The target is a CARD domain-containing protein.

Target sequence: MRESFEKQKRLLHDRYGAFSMEDRRRILCYLRKKNILTYRQMERLKHELLRLESKRVQCELDGNEVQAEAVESKILKKKEQFLKVLAQNKK

Starting minibinder: NTLEELGYSYDEVKSVFEKYGYGNLFELAMEYIRKYEEEEDLSEEDKEMYELSKKQIRIIMKRYGQ

The two are predicted to dock like this:
Amino acid sequence: MRESFEKQKRLLHDRYGAFSMEDRRRILCYLRKKNILTYRQMERLKHELLRLESKRVQCELDGNEVQAEAVESKILKKKEQFLKVLAQNKK
Amino acid sequence: NTLEELGYSYDEVKSVFEKYGYGNLFELAMEYIRKYEEEEDLSEEDKEMYELSKKQIRIIMKRYGQ
Repeated sequence: MRESFEKQKRLLHDRYGAFSMEDRRRILCYLRKKNILTYRQMERLKHELLRLESKRVQCELDGNEVQAEAVESKILKKKEQFLKVLAQNKK
Repeated sequence: NTLEELGYSYDEVKSVFEKYGYGNLFELAMEYIRKYEEEEDLSEEDKEMYELSKKQIRIIMKRYGQ
């Protein structure tokens, strides 16, 4: 664990940000038409990410750094899942 | 416009969120705000995400905003 967790966060952030909001919308629009099950999976991931990011904010404001880090780990897992599907459907 | 109702400009909110490490949250929140403002067939879940998005903007801007 340790400093590589921070490096993994940076790398995942950079990869996620390499998809513009427009690119993400285009891929999701395509999936909605061509693969509704994957589209619904992606929408669920977005809902979960918003809830987890919101939880992280609350944990940080409450000073609960242990829980904030646990929530952040879940966020990284969800971002990785989301990014995999985006990469598989990049055109 | 939702951000105007909250008392903020787009650039103001974006700058604060990015400065304090909440850039991904900003992007997600604005996606749901846009959906609420531009689309007509909103599910109850979409409305829930819109309200959550507004809440996070208020919290972050109150804590870290000027």

All structures and binding outcomes here are computed predictions, not measurements.

The first mutant is Asn24Ala + Glu31Lys + Glu45Arg + Ser53Gly. In the starting design, our baseline, Glu31 forms a salt bridge with target Lys46, while Glu45 pairs with target Arg51 and hydrogen-bonds to target His47. Asn24 and Ser53 only graze the target. Together, these swaps sharply decrease predicted affinity. No reliable pose emerges, but putting positive charges opposite two positive target residues is a plausible cause.

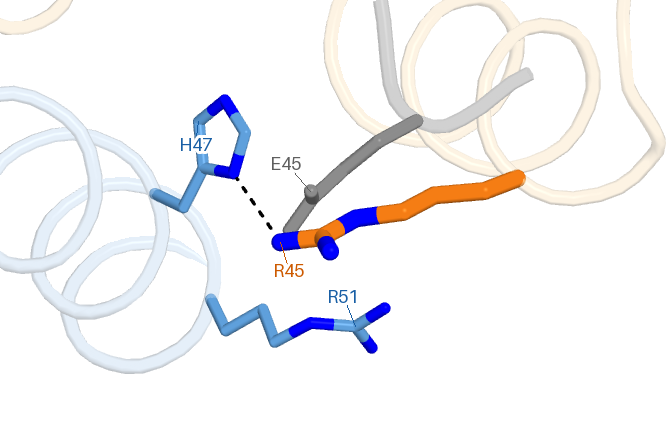
Glu45Arg beside target His47 and Arg51, with the old side chain gray, the new one orange and target residues blue. Dashes in these pictures mark polar contacts in a single prediction; the text follows the consensus of the predictions, so the two can differ.

Next is Ala29Asn + Lys35Glu + Ile60Val + Arg63Lys. Ala29 and Lys35 brush target Leu50 and Glu43, while Ile60 and Arg63 rest on target Val57 and Leu61. In the prediction, this mutant performs far worse than the baseline. Lys63 keeps its contact, but the shorter Val60 hardly reaches Val57, and Glu35 finds no partner. Thinner packing and an acid near target Glu43 may both hurt.

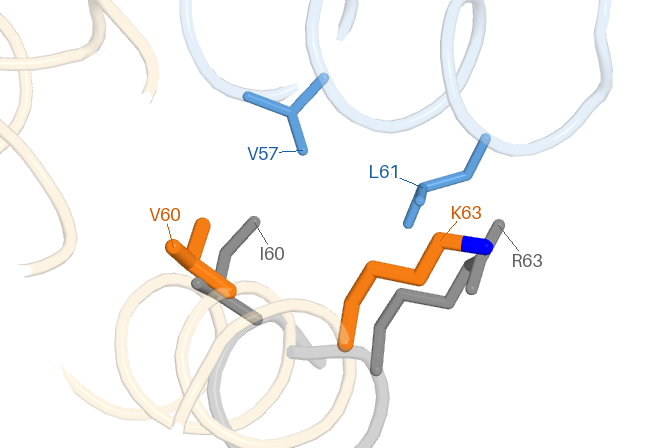
Arg63Lys and Ile60Val with target Val57 and Leu61.

Glu27Tyr + Glu45Ala + Ile60Phe + Arg63Met replaces the binder's salt-bridge partners for target Arg24 and Arg51, plus the residues lying on target Val57 and Leu61. Predicted affinity shows a steep decline from the baseline. The model cannot place this binder confidently, so there are no contacts to tell us which swap matters.

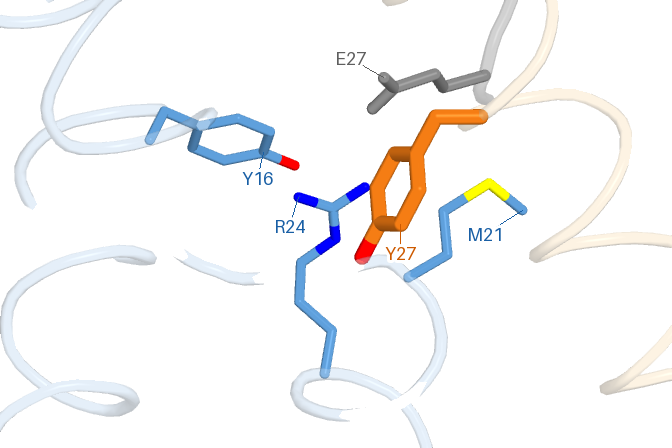
Glu27Tyr, laid onto the earlier design's pose, with target Tyr16, Met21 and Arg24.

Asn24Ala + Glu27Val + Lys35Phe + Gln56His changes two lightly engaged binder residues (24 and 35), the bridge to target Arg24, and the glutamine against target Ser54. It is predicted to be much the weaker binder. Yet Ala24 packs against target Tyr16, Val27 stays on Arg24, and His56 adds a hydrogen bond to Ser54. Phe35 has no steady partner. These contacts don't explain so large a drop.

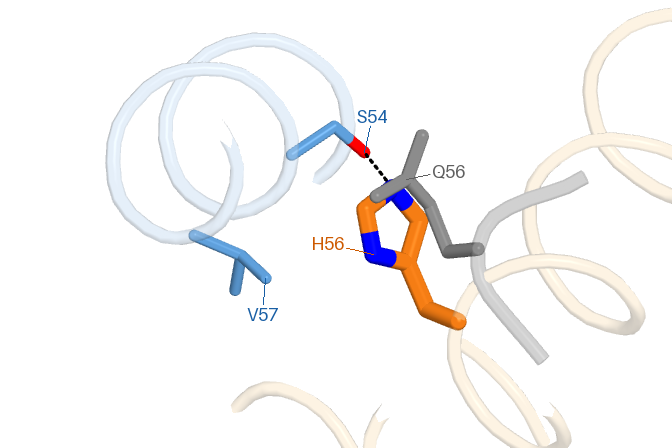
Gln56His with target Ser54 and Val57.

In Leu25Ala + Glu31Met + Glu45Tyr + Ile60Leu, the outgoing Leu25 and Ile60 sit against target Glu53 and Val57, and the two glutamates pair with target Lys46 and Arg51. Taken as a set, the swaps appear to strongly disfavor modelled binding. There is no trustworthy pose, though removing both charge pairs could be costly even without reversing them.

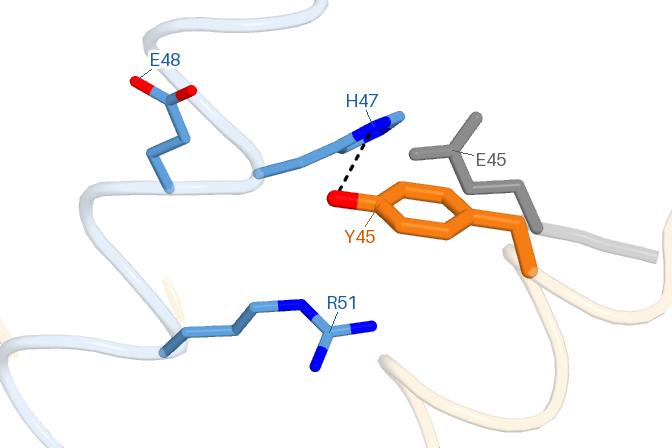
Glu45Tyr with target His47, Glu48 and Arg51.

Now take Leu28Met + Glu31Trp + Glu48Asn + Ile60Met. Binder Leu28 lies on target Leu49 and Leu50, Glu31 and Glu48 pair with target Lys46 and Arg51, and Ile60 covers target Val57. This mutant behaves as a badly compromised binder in the model. Trp31 spreads over target Met21, Arg24, Arg25, Leu28 and Lys46, and Met28 also reaches target Glu53, but Asn48 disengages and Met60 only skims Val57. Extra contact apparently can't make up for lost salt bridges and looser packing elsewhere.

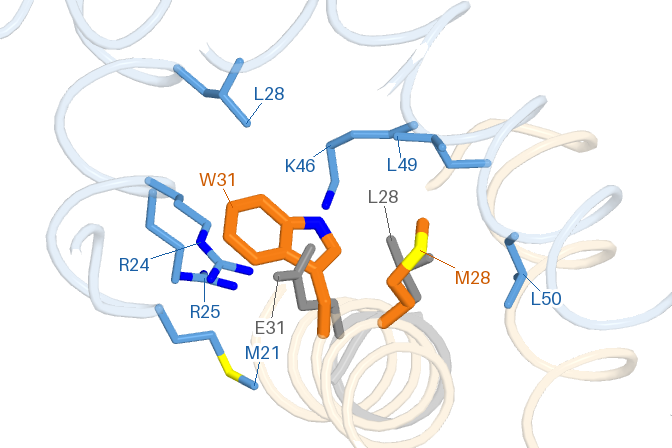
Glu31Trp and Leu28Met with target Met21, Arg24, Arg25, Leu28, Lys46, Leu49 and Leu50.

Leu28Ile + Glu31Gln + Glu45Arg + Arg63His alters the binder residues facing target Leu49 and Leu50, Lys46, His47 and Arg51, and Leu61, respectively. The combination greatly lowers predicted affinity. Gln31 and Arg45 hydrogen-bond to Lys46 and His47, and His63 stays on Leu61, but both salt bridges are gone. Ile28 loses Leu49, and binder Met49 comes off Arg51. Hydrogen bonds seem a poor substitute for charge pairing on this basic patch.

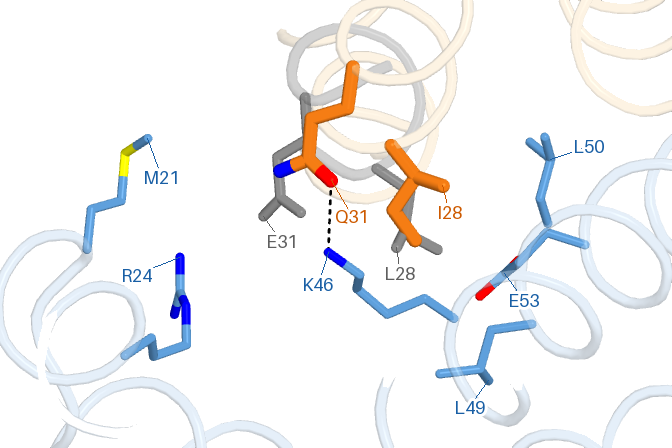
Leu28Ile and Glu31Gln with target Met21, Arg24, Lys46, Leu49, Leu50 and Glu53.

Next comes Asn24Asp + Ala29Val + Tyr32Gln + Gln56Met. Asn24 sits loosely near target His13, Tyr16, Glu53 and Lys79, and Ala29 grazes target Leu50. Tyr32 lies on Leu50 and hydrogen-bonds to target His47, while Gln56 touches target Ser54. This mutant is predicted to outperform the baseline, and all four swaps carry forward.

Asp24 bridges to Lys79 despite the like charge of nearby Glu53, and Met56 extends onto target Val57. Gln32 keeps only Leu50, Val29 changes little, and binder Glu39 gains a bridge to target Arg32. The new charge pairs and hydrophobic contact probably help, but no swap is isolated.

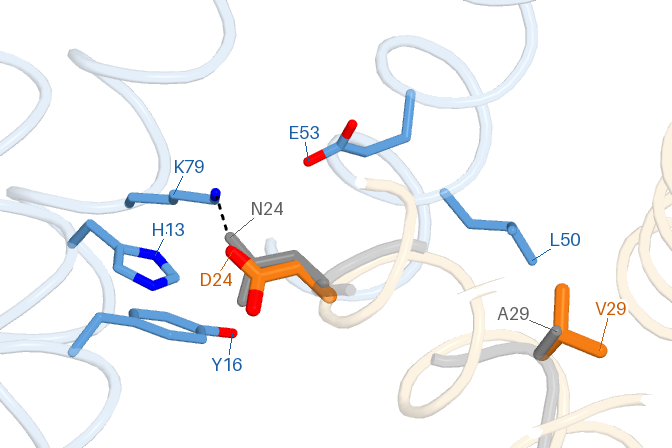
Asn24Asp and Ala29Val with target His13, Tyr16, Leu50, Glu53 and Lys79.

Asp24His + Arg34Gln + Leu52Met starts from that new baseline. Asp24 pairs with target Lys79, Arg34 leans on the like-charged target Arg25, and Leu52 contacts target Leu50, Arg51 and Ser54. Computed affinity falls far below the baseline. His24 touches target Tyr16 and Lys79 without a salt bridge, Gln34 disengages, and binder Gln32 loses Leu50. Since Met52 keeps the same partners, the missing charge at 24 is a reasonable suspect.

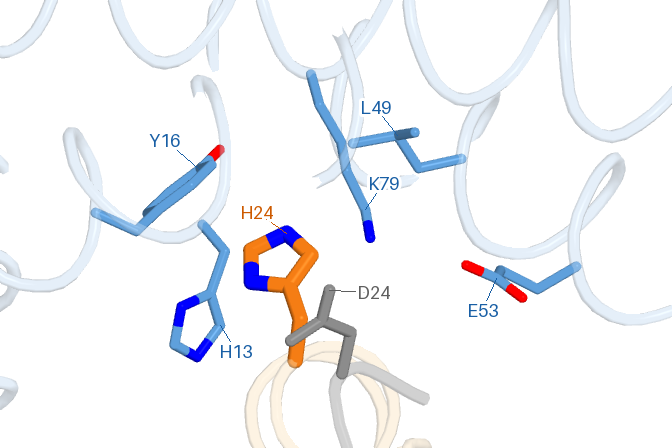
Asp24His with target His13, Tyr16, Leu49, Glu53 and Lys79.

With Leu25Ile + Leu28Lys + Arg34Lys + Glu39Asn, the binder's old contacts are target Glu53, the Leu49 and Leu50 pair, Arg25, and Arg32, in that order. The result is a much weaker predicted binder. Ile25 holds on to Glu53, but Lys34 and Asn39 have no stable partners. Lys28 trades the leucines for a bridge to Glu53, close to the positive target Lys79. That salt bridge likely doesn't repay the lost hydrophobic packing.

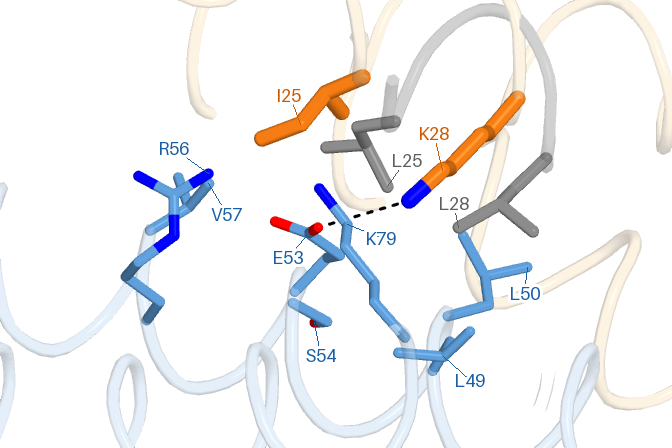
Leu28Lys and Leu25Ile with target Leu49, Leu50, Glu53, Ser54, Arg56, Val57 and Lys79.

Consider Glu45Gln + Asp46His + Met56Ile. Glu45 engages target His47 and Arg51, Asp46 sits near the like-charged target Glu43, and Met56 spans target Ser54 and Val57. Collectively, the swaps appear to disfavor predicted binding. His46 hydrogen-bonds to Glu43, but Gln45 keeps only its packing on His47, Ile56 exchanges Val57 for target Glu53, and binder Asp24 loses its bridge to target Lys79. Relieving one repulsion seems not to be worth two salt bridges.

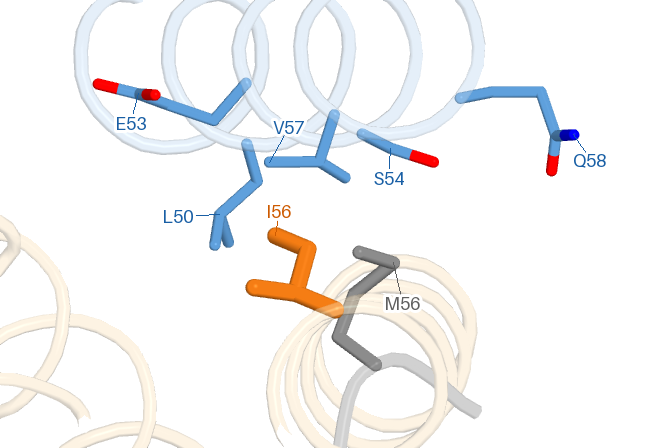
Met56Ile with target Leu50, Glu53, Ser54, Val57 and Gln58.

In Glu31Leu + Glu39Phe + Asp46Glu + Arg63Lys, the outgoing glutamates bridge to target Lys46 and Arg32, with Glu31 also touching target Met21. Asp46 is near target Glu43, and Arg63 is on target Leu61. The model treats this mutant as a severely impaired binder. The pose shifts, Leu31 merely brushes target Gly17, and the other three new residues make no lasting contact. Those glutamates may help hold the binder in register.

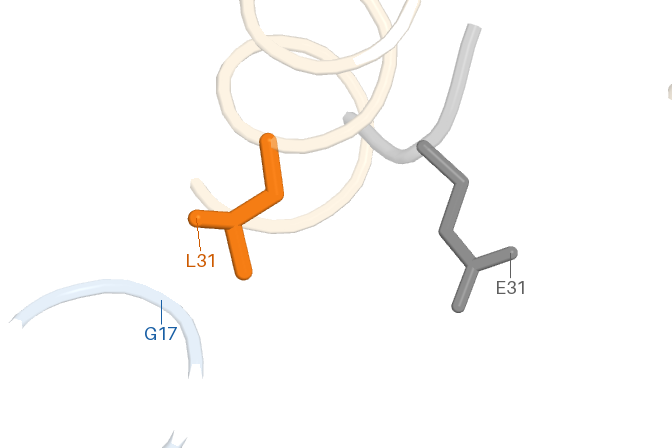
Glu31Leu near target Gly17, with the old binder laid onto the new pose.

Glu31Arg + Lys35Arg + Glu38Asp + Glu39Arg changes four binder residues that form salt bridges in the baseline, with target Lys46, Glu43, Arg25 and Arg32, respectively. These swaps decrease predicted affinity. Arg35 keeps Glu43 and Arg31 joins it there, though right beside the positive Lys46. Asp38 and Arg39 lose their partners. The shorter acid probably can't reach, and the added arginines suit this basic surface poorly.

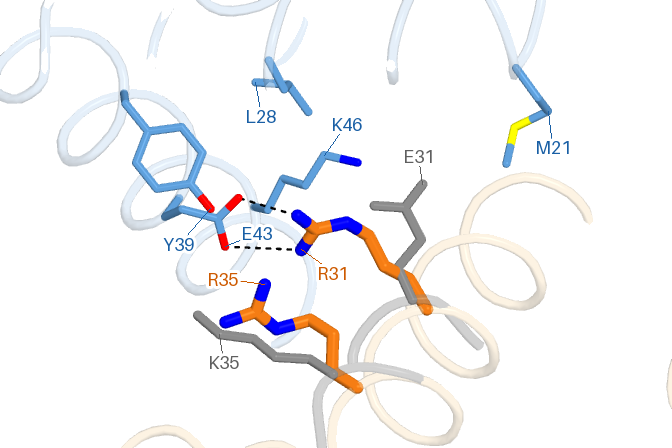
Glu31Arg and Lys35Arg with target Met21, Leu28, Tyr39, Glu43 and Lys46.

Then there is Gln32Asn + Arg34Gln + Met56Gln, at binder positions touching target Leu50, Arg25, and Ser54 plus Val57. Its predicted performance is about on par with the baseline, which stays. Asn32 still meets Leu50, Gln34 grazes Arg25, and Gln56 keeps only Ser54. Either these positions are fairly tolerant, or removing the repulsion at 34 offsets the lost packing.

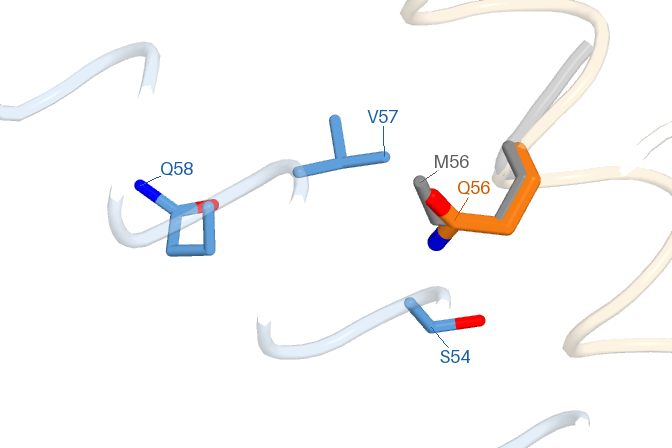
Met56Gln with target Ser54, Val57 and Gln58.

Glu31Lys + Leu52Met + Arg63Gln replaces the binder's acid at target Lys46, its leucine over target Leu50, Arg51 and Ser54, and its arginine on target Leu61. Modelled affinity declines from the baseline. Met52 and Gln63 preserve their contacts, whereas Lys31 has none, and binder Gln32, Arg34 and Glu39 lose contacts too. The charge reversal is the likeliest cause, perhaps by loosening that whole stretch of helix.

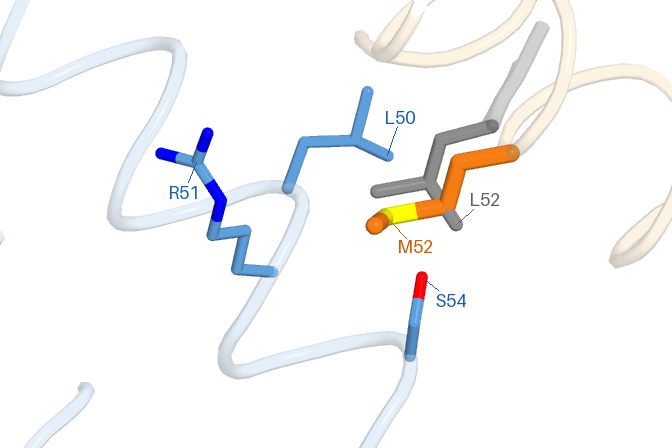
Leu52Met with target Leu50, Arg51 and Ser54.

In Gly23Pro + Glu27Ile + Val29Ala, Gly23 has no steady target contact, Glu27 touches target Met21 and bridges to target Arg24, and Val29 grazes target Leu50. This mutant is the stronger predicted binder and becomes the baseline, with all three swaps kept.

Ile27 packs against Met21 and Arg24, and binder Met30 now reaches Met21 too, so a small hydrophobic cluster may outweigh the lost bridge. Ala29 still only grazes Leu50. Pro23 stays off the target but could stiffen the start of its helix. Valine and tyrosine at 27 appeared in mutants that fared badly, so hydrophobicity there is no guarantee.

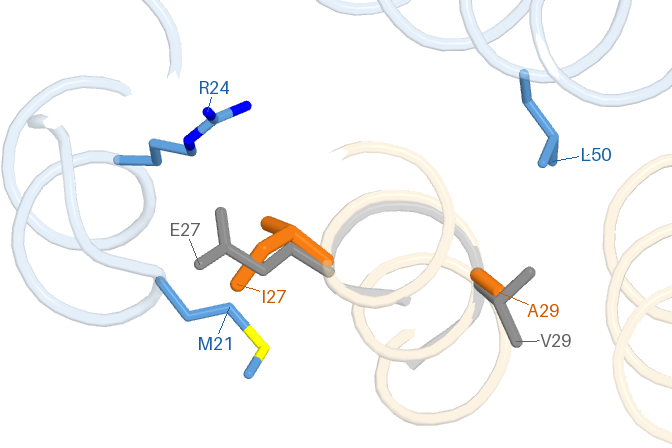
Glu27Ile and Val29Ala with target Met21, Arg24 and Leu50.

For Gln32Thr + Arg34Ser + Ser53Ala + Met56Leu, Gln32 and, faintly, Ser53 touch target Leu50, Arg34 lies on target Arg25, and Met56 covers target Ser54 and Val57. As a group, the swaps look unfavorable for predicted binding. Thr32 and Ala53 keep the same contacts, Leu56 adds Leu50, and Ser34 leaves Arg25 to brush target Met21. Binder Pro23 and Asp24 pick up target His13. The contacts offer no clear explanation.

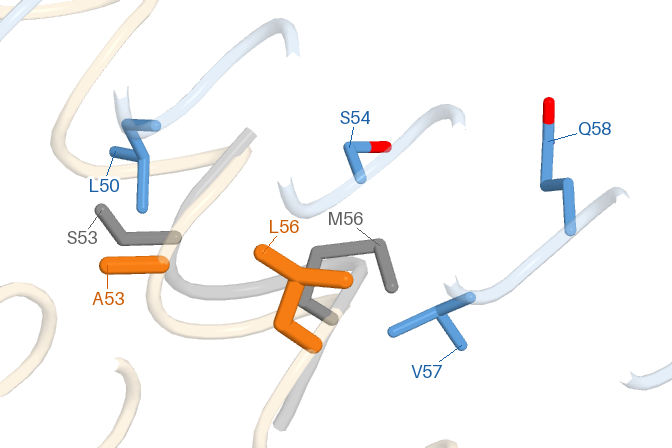
Met56Leu and Ser53Ala with target Leu50, Ser54, Val57 and Gln58.

Tyr22Phe + Glu31Gln + Ile60Pro changes the binder tyrosine that hydrogen-bonds to target Glu60, the acid paired with target Lys46, and the isoleucine that shares target Val57 with that tyrosine. The mutant behaves as a much poorer binder in the prediction. No dependable pose is found. It lacks the hydroxyl and the charge, and proline probably disrupts the helix, so any of the three could contribute.

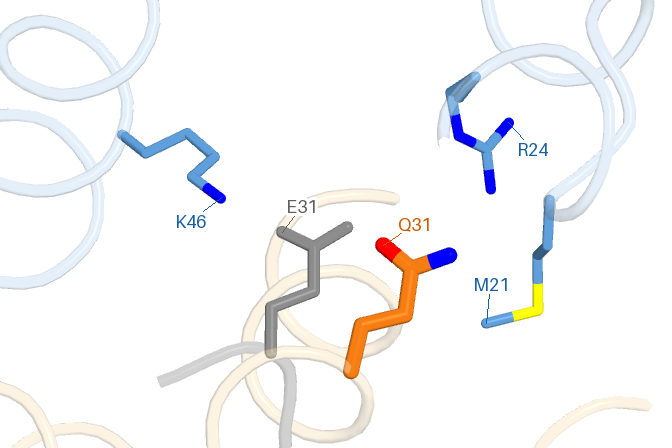
Glu31Gln with target Met21, Arg24 and Lys46.

The best design overall is the starting binder with Gly23Pro + Asn24Asp + Glu27Ile + Tyr32Gln + Gln56Met, position 29 having returned to alanine. It is predicted to bind far better than the start, with a confidently modelled interface.

Final sequence: NTLEELGYSYDEVKSVFEKYGYPDLFILAMEQIRKYEEEEDLSEEDKEMYELSKKMIRIIMKRYGQ

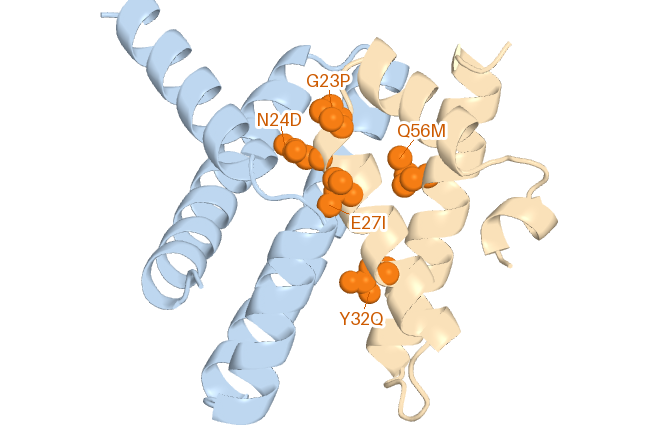
The final complex, with the target pale blue, the binder pale orange and side chains that differ from the start as orange spheres.

So what does this target want? The predictions favor a hydrophobic center ringed by acids, bearing in mind that every swap was tested alongside others. The center is binder Leu28, Met49 and Leu52 around target Leu50. Binder Ile27 and Met30 cover target Met21, while Tyr22, Met56 and Ile60 gather on target Val57, with Tyr22 also hydrogen-bonding to target Glu60.

Among the acids, the best supported are binder Glu31 for target Lys46 and Glu45 for target His47 and Arg51, since every mutant replacing either scores worse. Binder Asp24, Glu38 and Glu39 pair with target Lys79, Arg25 and Arg32, and binder Lys35 supplies the opposite charge for target Glu43. Binder positions 32, 34 and 56 tolerate some polar alternatives.

The predictions argue against neutralizing or reversing those acids, putting a charge at binder position 28, replacing Ile60, or accepting a bulky side chain just because it touches more of the target.